The target is an AraC effector-binding domain-containing protein from the unclassified *Closterium peracerosum-strigosum-littorale* complex; the sequence shown may be one domain of it.

Target sequence: MARETAETPGVASESPEFADLPNGMAVARRAVLHPSGIAQQCGVTYPMLGSHLKKSGAEPGRLYSIYFFFTPLLTRMENGIFYTPSSPDKTVPTDPAHGIIVVNHPEVKAAAMWHIGPYQKLGDTYKALCAWIRAQGKYPGSLMFEEYYTNPMEEKDPAKYKTRVYMSFSDSFLGSMGECSIM

Starting binder, a 72-residue minibinder: MTLLEIFEKMKKTKDEKELDKLADEAFEAAEKEFPELYEAIKKEIGPDEENRWLILLILYNVVKQAEFEKNQ

Structure prediction before any mutation:
Amino acid sequence: MARETAETPGVASESPEFADLPNGMAVARRAVLHPSGIAQQCGVTYPMLGSHLKKSGAEPGRLYSIYFFFTPLLTRMENGIFYTPSSPDKTVPTDPAHGIIVVNHPEVKAAAMWHIGPYQKLGDTYKALCAWIRAQGKYPGSLMFEEYYTNPMEEKDPAKYKTRVYMSFSDSFLGSMGECSIM
Amino acid sequence: MTLLEIFEKMKKTKDEKELDKLADEAFEAAEKEFPELYEAIKKEIGPDEENRWLILLILYNVVKQAEFEKNQ
Repeated sequence: MARETAETPGVASESPEFADLPNGMAVARRAVLHPSGIAQQCGVTYPMLGSHLKKSGAEPGRLYSIYFFFTPLLTRMENGIFYTPSSPDKTVPTDPAHGIIVVNHPEVKAAAMWHIGPYQKLGDTYKALCAWIRAQGKYPGSLMFEEYYTNPMEEKDPAKYKTRVYMSFSDSFLGSMGECSIM
Repeated sequence: MTLLEIFEKMKKTKDEKELDKLADEAFEAAEKEFPELYEAIKKEIGPDEENRWLILLILYNVVKQAEFEKNQ
């Protein structure tokens, strides 16, 4: 008999809220791919980035993804790991041979919502977040951002995955700078 | 109007009734200009009546991606 954990205590509210995107230094890789390849891209990229941080002596933080745009046929995305520099002006090196970049993500206003469950259900969470943004009299922006609080390599039950989902927004439709804000 | 032209007009529109009217025109333009992509979006996301603003955002991202790539 499988135990359902849909009422995970860490979901303080299934209600969305306004919150800033995570910000700071990260190592990342960017790609343009068919959405069916996203899982494999993540599976290769995160271990590679983790190894890169370890070799550089940096303290790894949260794993994240950004969708600069998403369609059923093509997406441009970034997969990354935030890190803590050993000092304020020291950065982890890039590695162009493996497509590893270093970025400093700015603070960006967003709306956020918890997603508890498998990644295949993330679309439902984005739909709910969009509807909530509209109910607040705002319009969703183009930036979609995901923070991963569980690691699929450690947690084997997809029903227990915990993801913080963000979308940018603006006061007018398409007034958002979201598609360029990560630069 | 092209899809891009409709989105540019939507960016300037504060009236919700006019914005909804432009959204309907945007769906018509998307069907004419990008019929296969538009159908794929609806197949993945669901009907545009229930998912209007998410689908419009995706369509906008399609038309803006070429400009974004040129600046990278």

Every structure and outcome below is a computer prediction; nothing here has been measured in an assay.

### Design 1: E44Q

Q: In the starting binder, E44 on helix 3 lies against the target's P72. E44Q keeps nearly the same size and shape but removes the negative charge. What happens to predicted affinity?

A: Predicted affinity decreases, so the starting binder remains the working design. The model does not settle on a reliable placement for Q44, so its new contacts cannot be read. The lost charge may matter, but a contact with uncharged P72 does not explain why.

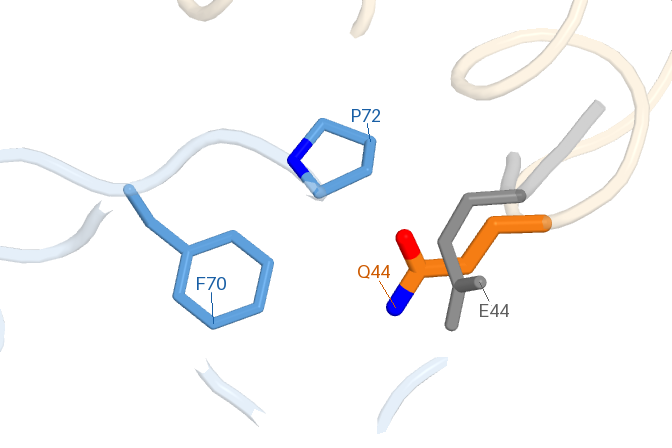
Close-up of E44Q, with the old side chain in gray, the new one in orange and the target's F70 and P72 in blue. These views use one predicted model apiece and draw its polar contacts as dashes; the description keeps to bonds found in a majority of the models.

### Design 2: L19Y

Q: The binder's L19, on helix 2, packs against two aromatic residues of the target, Y139 and F173. L19Y puts a larger aromatic ring with a hydroxyl group in its place. Does the ring suit this spot?

A: Predicted affinity decreases, and the working design is unchanged. The position of Y19 is not predicted with confidence. A likely reason is bulk: tyrosine needs more room than leucine, and the space beside Y139 and F173 may not provide it.

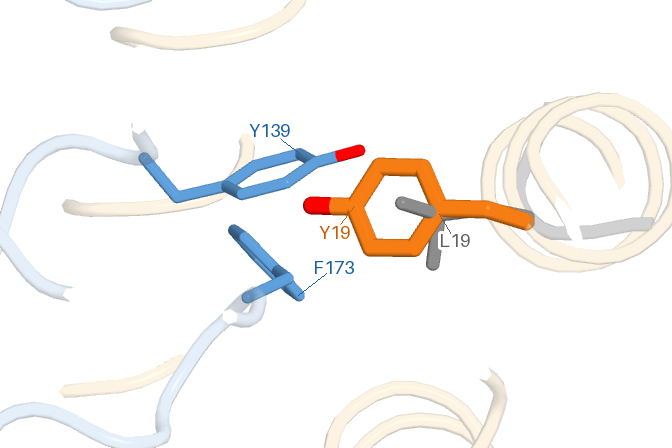
Close-up of L19Y, with the variant laid onto the earlier design's pose and the target's Y139 and F173 drawn.

### Design 3: L19F + E69K

Q: Position 19 changes again, this time to phenylalanine, which is aromatic but has no hydroxyl. Alongside it, E69K reverses a charge near the end of helix 4, where E69 has no steady contact with the target. How does the pair fare?

A: This pair also loses ground: predicted affinity decreases and the working design stays. Neither new side chain is placed reliably. The ring at 19 may again be too bulky, although the two mutations are not tested apart, so E69K could share the blame.

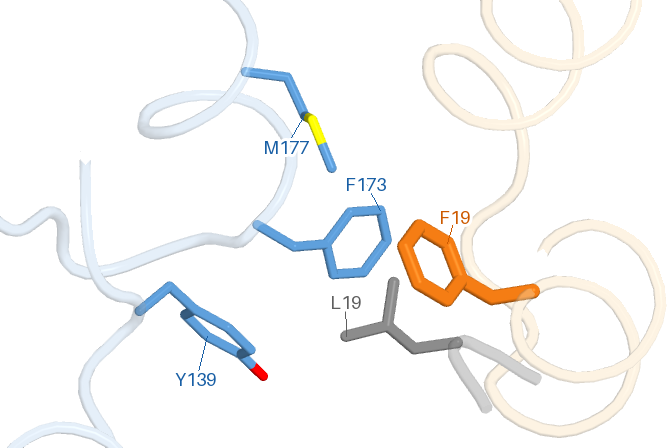
Close-up of L19F, with the target's Y139, F173 and M177 drawn.

### Design 4: L57I + K64M

Q: L57, on helix 4, packs on the target's G141 and S142. L57I keeps the size and the greasy character but moves the branch point closer to the backbone. K64M, further along the same helix, replaces a charged residue that has no steady target contact. What do they do together?

A: Predicted affinity increases greatly, and both mutations carry forward into the working design. I57 still packs on G141 and S142 and now reaches P140 as well, while M64 makes no steady contact. Elsewhere, the side chain of the binder's N61 gains a hydrogen bond to the backbone of the target's F70. The isoleucine's shape may simply fit this surface better, but the gain belongs to the pair.

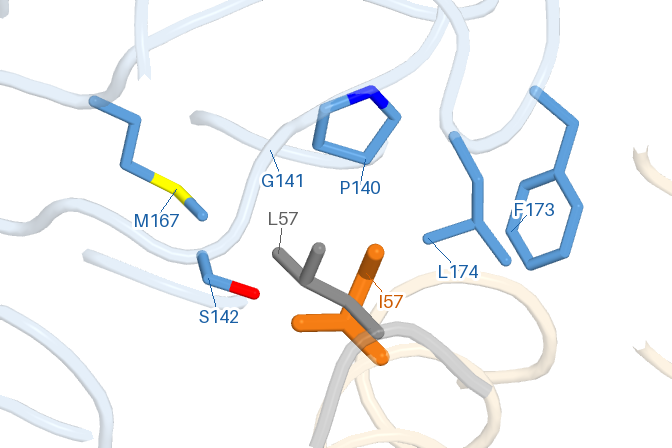
Close-up of L57I, with the target's P140, G141, S142, M167, F173 and L174 drawn.

### Design 5: L19W + L54I

Q: In the working design, L19 packs on the target's Y139 and F173, and L54 on helix 4 packs on K127 and C130. L19W brings in the largest side chain of all; L54I changes only the branching. Can the interface accommodate both?

A: Predicted affinity decreases greatly, and the working design stays as it was. Neither new residue has a dependable predicted position. Tryptophan's bulk is a plausible problem at 19, but the size of the drop cannot be divided between the two mutations.

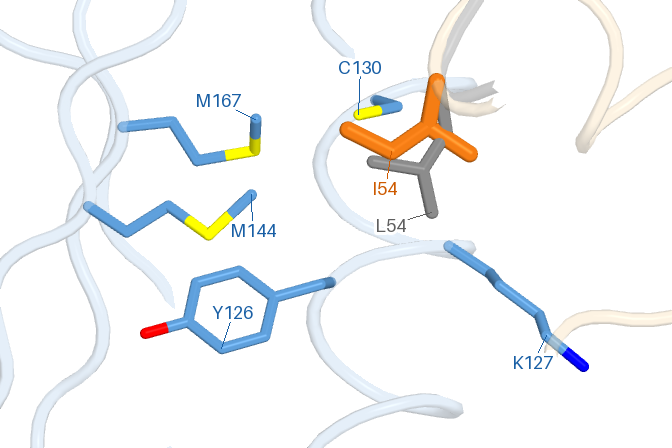
Close-up of L54I, with the variant laid onto the earlier design's pose and the target's Y126, K127, C130, M144 and M167 drawn.

### Design 6: I41F + W53A

Q: I41 on helix 3 packs on the target's P72. W53 on helix 4 covers more ground, touching R134, Y139, P140 and F173. I41F enlarges the first side chain, and W53A trims the second to a single methyl group. Where does the balance fall?

A: Predicted affinity decreases, so the working design is kept. A53 retains contact with Y139 and F173 but loses R134 and P140, while F41 moves from P72 to T71. The whole pose shifts: F7 leaves F173 for M177, K11 loses L174 and L19 loses Y139. The small alanine probably gives up useful contact area, though I41F may contribute.

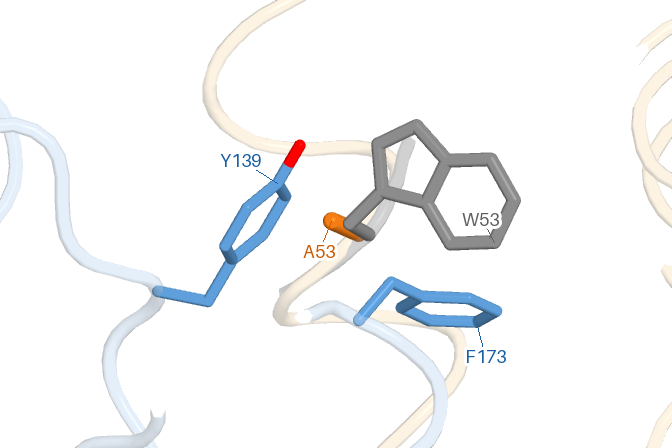
Close-up of W53A, with the old binder laid onto the new pose and the target's Y139 and F173 drawn.

### Design 7: E44Q

Q: E44Q returns, now in the working design that carries I57 and M64. Here E44 makes only a faint contact with the target's K127. Does the new background change the answer?

A: Predicted affinity decreases greatly, and the working design does not change. Q44 makes only slight contact with F70 and P72. Meanwhile, N61 loses its hydrogen bond to the backbone of F70, which may account for part of the drop. The small changes at position 44 do not explain its size.

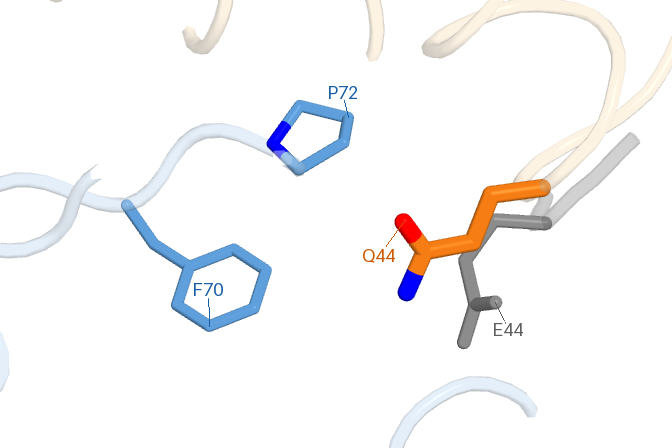
Close-up of E44Q, with the target's F70 and P72 drawn.

### Design 8: L37D + D48P

Q: L37 on helix 3 packs on the target's P72 and L73. L37D swaps this greasy side chain for a charged one. D48P changes a loop residue with no steady target contact. What would you predict?

A: Predicted affinity increases, and both mutations join the working design. D37 only grazes L73, and P48 touches nothing steadily. K11 gains contact with F173, E16 a hydrogen bond to Y139 and A40 contact with P72; L56 loses F173 and Y60 loses L174. Proline restricts the backbone and may steady the loop, but the contacts do not show which mutation helps.

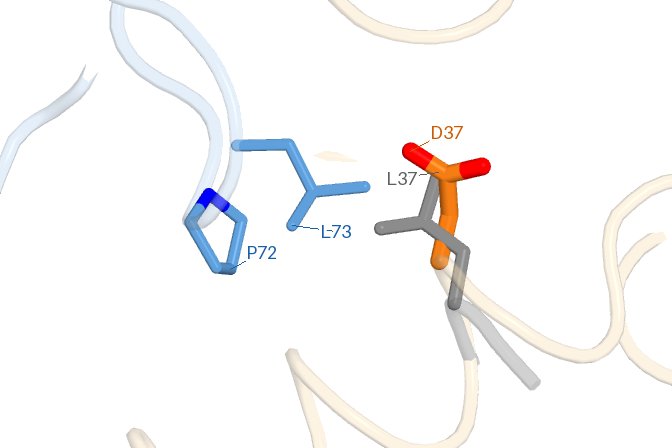
Close-up of L37D, with the target's P72 and L73 drawn.

### Design 9: R52K

Q: R52, at the start of helix 4, has no steady contact with the target. R52K keeps the positive charge on a differently shaped side chain. Can a mutation away from the contacts matter?

A: Predicted affinity increases, and K52 enters the working design. It makes no steady target contact either. Other contacts rearrange: F7 and Y60 now pack on L174 and L56 on F173, while K11 loses F173, E16 its hydrogen bond to Y139 and Y60 its contact with M177. Any benefit is presumably indirect, and the contacts do not explain it.

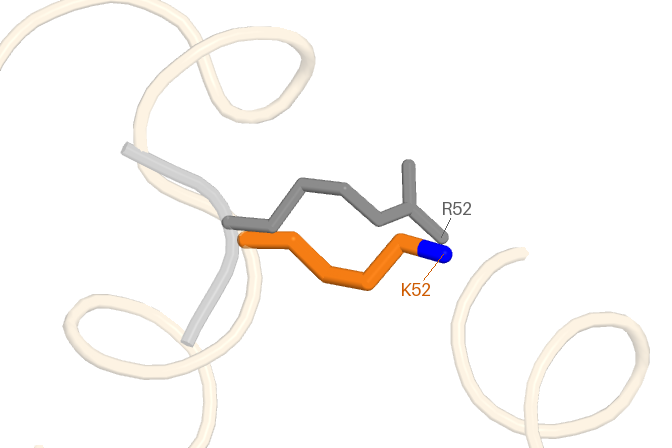
Close-up of R52K, where no target residue is close enough to be drawn.

### Design 10: L56F + Q65R

Q: On helix 4, L56 packs on the target's F173. Q65 packs on F69 and L74 and hydrogen-bonds to R76. L56F adds a ring; Q65R adds length and a positive charge. How does the target respond?

A: Predicted affinity decreases greatly, and the working design holds. F56 still packs on F173, and R65 on F69 and L74, but the hydrogen bond to R76 is gone. F7 also loses L174, A40 loses L73 and E44 loses P72. Two positive charges near each other, R65 and the target's R76, would tend to repel, though L56F may also contribute.

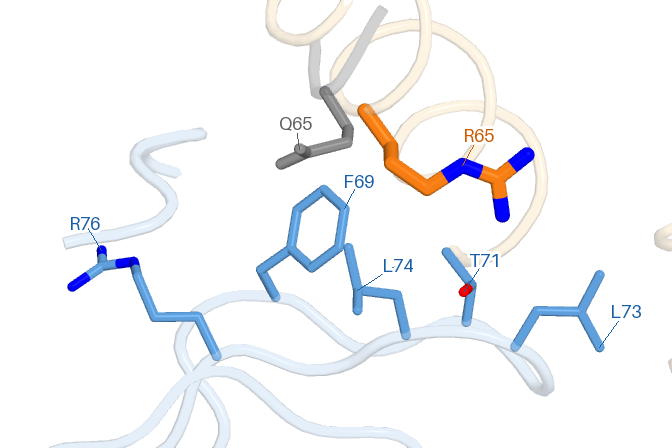
Close-up of Q65R, with the target's F69, T71, L73, L74 and R76 drawn.

### Design 11: E44V + Y60G

Q: E44 now packs on the target's P72, and Y60 on helix 4 packs on L174. E44V replaces charge with a small greasy side chain, and Y60G removes a side chain altogether. What is the net effect?

A: Predicted affinity stays about the same, so the working design is retained. V44 still packs on P72, while G60 barely meets S176. K11 gains F173 and M64 gains C180, but F7 loses L174, and L19 and L56 both lose F173. Gains and losses may offset one another; the pair does not reveal what either mutation does alone.

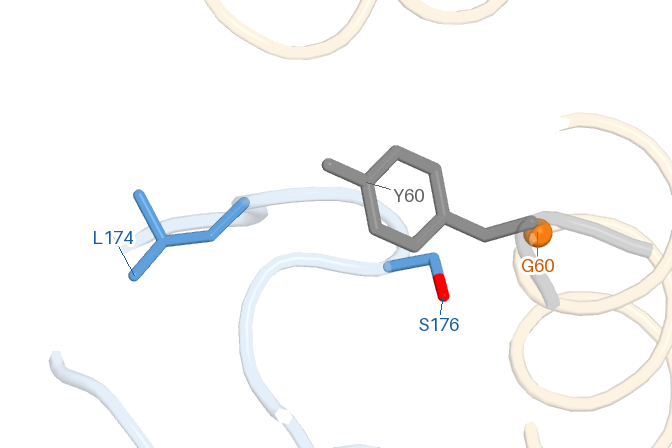
Close-up of Y60G, with the target's L174 and S176 drawn.

### Design 12: K11I + L56G

Q: K11 on helix 1 packs on the target's L174, and L56 packs on F173. K11I exchanges a charged side chain for a greasy one, while L56G leaves no side chain at 56. Does one make up for the other?

A: Predicted affinity decreases, and the working design remains. I11 keeps its contact with L174, but G56 hardly meets F173. Y60 gains M177, and Q65 loses its hydrogen bond to R76. The missing greasy contact at 56 is a reasonable suspect, not an isolated cause.

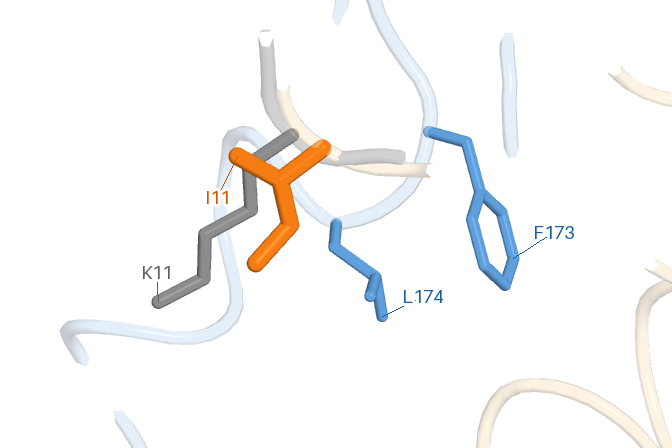
Close-up of K11I, with the target's F173 and L174 drawn.

### Design 13: E44A + I45D

Q: These neighbors sit on helix 3. E44 packs on the target's P72, and the backbone of I45 hydrogen-bonds to K127. E44A shortens one side chain; I45D makes the other acidic. Does the negative charge help near K127?

A: Predicted affinity decreases greatly, leaving the working design in place. Neither A44 nor D45 keeps a steady target contact, so the hydrogen bond to K127 disappears. A40 also loses L73. Losing that bond probably costs more than any attraction between opposite charges returns, but the mutations come as a pair.

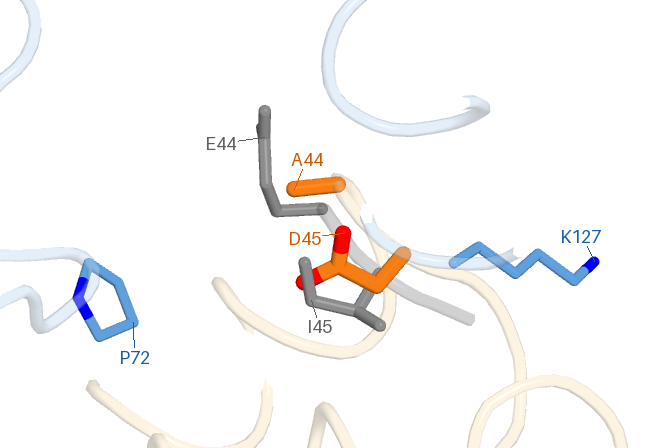
Close-up of E44A and I45D, with the target's P72 and K127 drawn.

### Design 14: I57H

Q: I57 packs on the target's P140, G141, S142 and F173. I57H, made alone, brings in a polar ring. Will it serve as well?

A: Predicted affinity decreases greatly, so I57 stays in the working design. H57 still packs on G141 and S142 and picks up M177, but loses P140 and F173. F7 loses L174, A40 loses L73 and E44 loses P72. A polar side chain is probably a poorer match for the greasy P140 and F173.

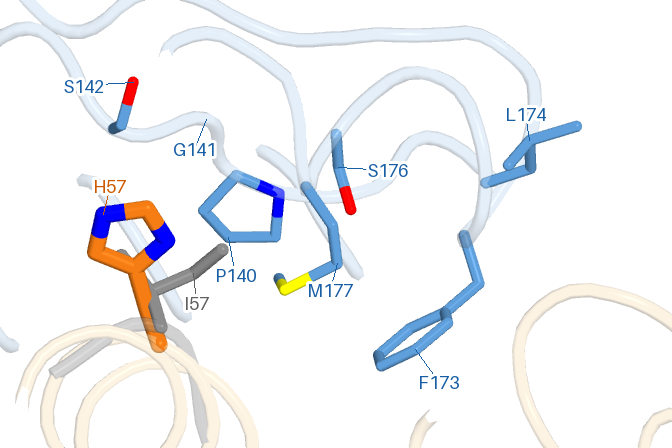
Close-up of I57H, with the target's P140, G141, S142, F173, L174, S176 and M177 drawn.

### Design 15: I45L + L54V

Q: The backbone of I45 hydrogen-bonds to the target's K127, while L54 packs on K127 and C130. I45L changes branching, and L54V shortens the side chain. Are such conservative swaps harmless?

A: Predicted affinity decreases greatly, and the working design is unchanged. L45 keeps the backbone hydrogen bond and adds packing on K127. V54 holds C130 but loses K127. The smaller valine may leave a gap, though the paired test cannot confirm it.

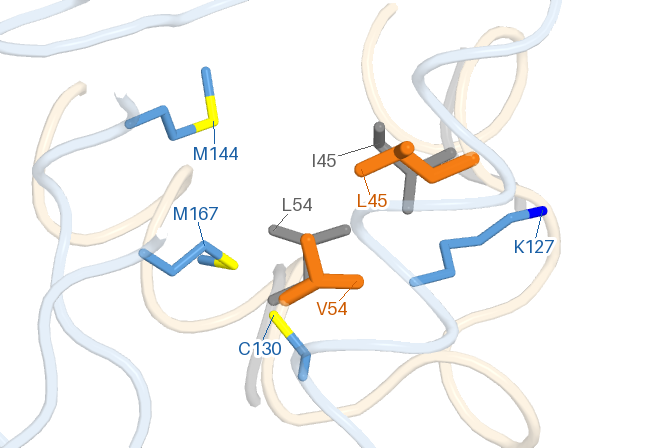
Close-up of L54V and I45L, with the target's K127, C130, M144 and M167 drawn.

### Design 16: N51V + Q65V

Q: N51, in the loop before helix 4, barely meets the target's K127. Q65 packs on F69 and L74 and hydrogen-bonds to R76. Both become valine, which is small and greasy. What is gained or lost?

A: Predicted affinity decreases greatly, and the working design stands. V51 and I45 now pack on K127, and V65 keeps F69 and L74, but valine's side chain cannot form the hydrogen bond to R76. That loss may weigh heavily, although A40, E44 and I58 also lose contacts and N51V is not tested alone.

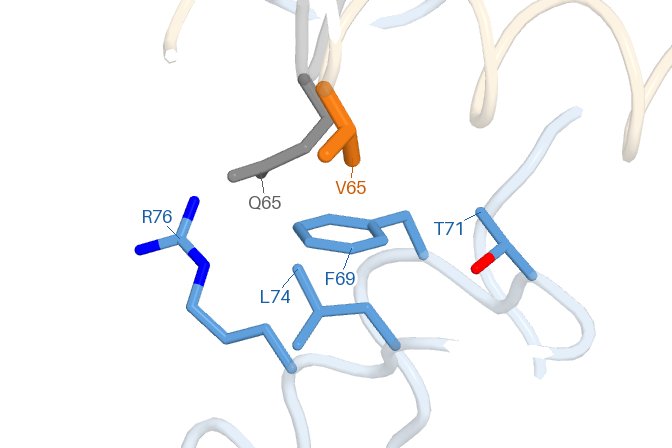
Close-up of Q65V, with the target's F69, T71, L74 and R76 drawn.

### The best design

The overall best is the design reached with R52K. It carries L37D, D48P, R52K, L57I and K64M, and its predicted affinity is greatly increased over the starting binder.

Final binder: MTLLEIFEKMKKTKDEKELDKLADEAFEAAEKEFPEDYEAIKKEIGPPEENKWLILIILYNVVMQAEFEKNQ

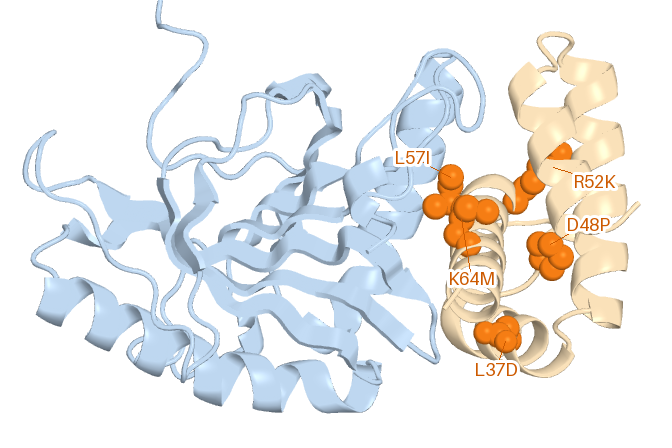
The whole final complex, with the target in pale blue, the binder in pale orange and the side chains that differ from the start as orange spheres.

### What this target wants from a binder

The predictions favor a largely greasy helical surface with a few well-placed polar contacts. Against the target's Y139 and F173, they favor leucine at 19; tyrosine, phenylalanine and tryptophan all fare worse, though only tyrosine is tested alone. Isoleucine suits 57, beside P140, G141, S142 and F173, and polar histidine does not. W53 and L56 add greasy contact with F173, but their trimming is tested only in pairs.

At 65, the favored side chain is glutamine, which packs on F69 and L74 and hydrogen-bonds to R76; arginine and valine both lose that bond, each with a partner mutation. N61 offers a hydrogen bond to F70's backbone. Keeping I45 and L54 near K127 looks prudent, with the same doubt about paired tests.

E44 is best kept: glutamine fares worse twice, although valine, paired with Y60G, makes little difference. Finally, D37, P48, K52 and M64 have little or no direct contact, so their benefit is a prediction without a clear contact-based explanation.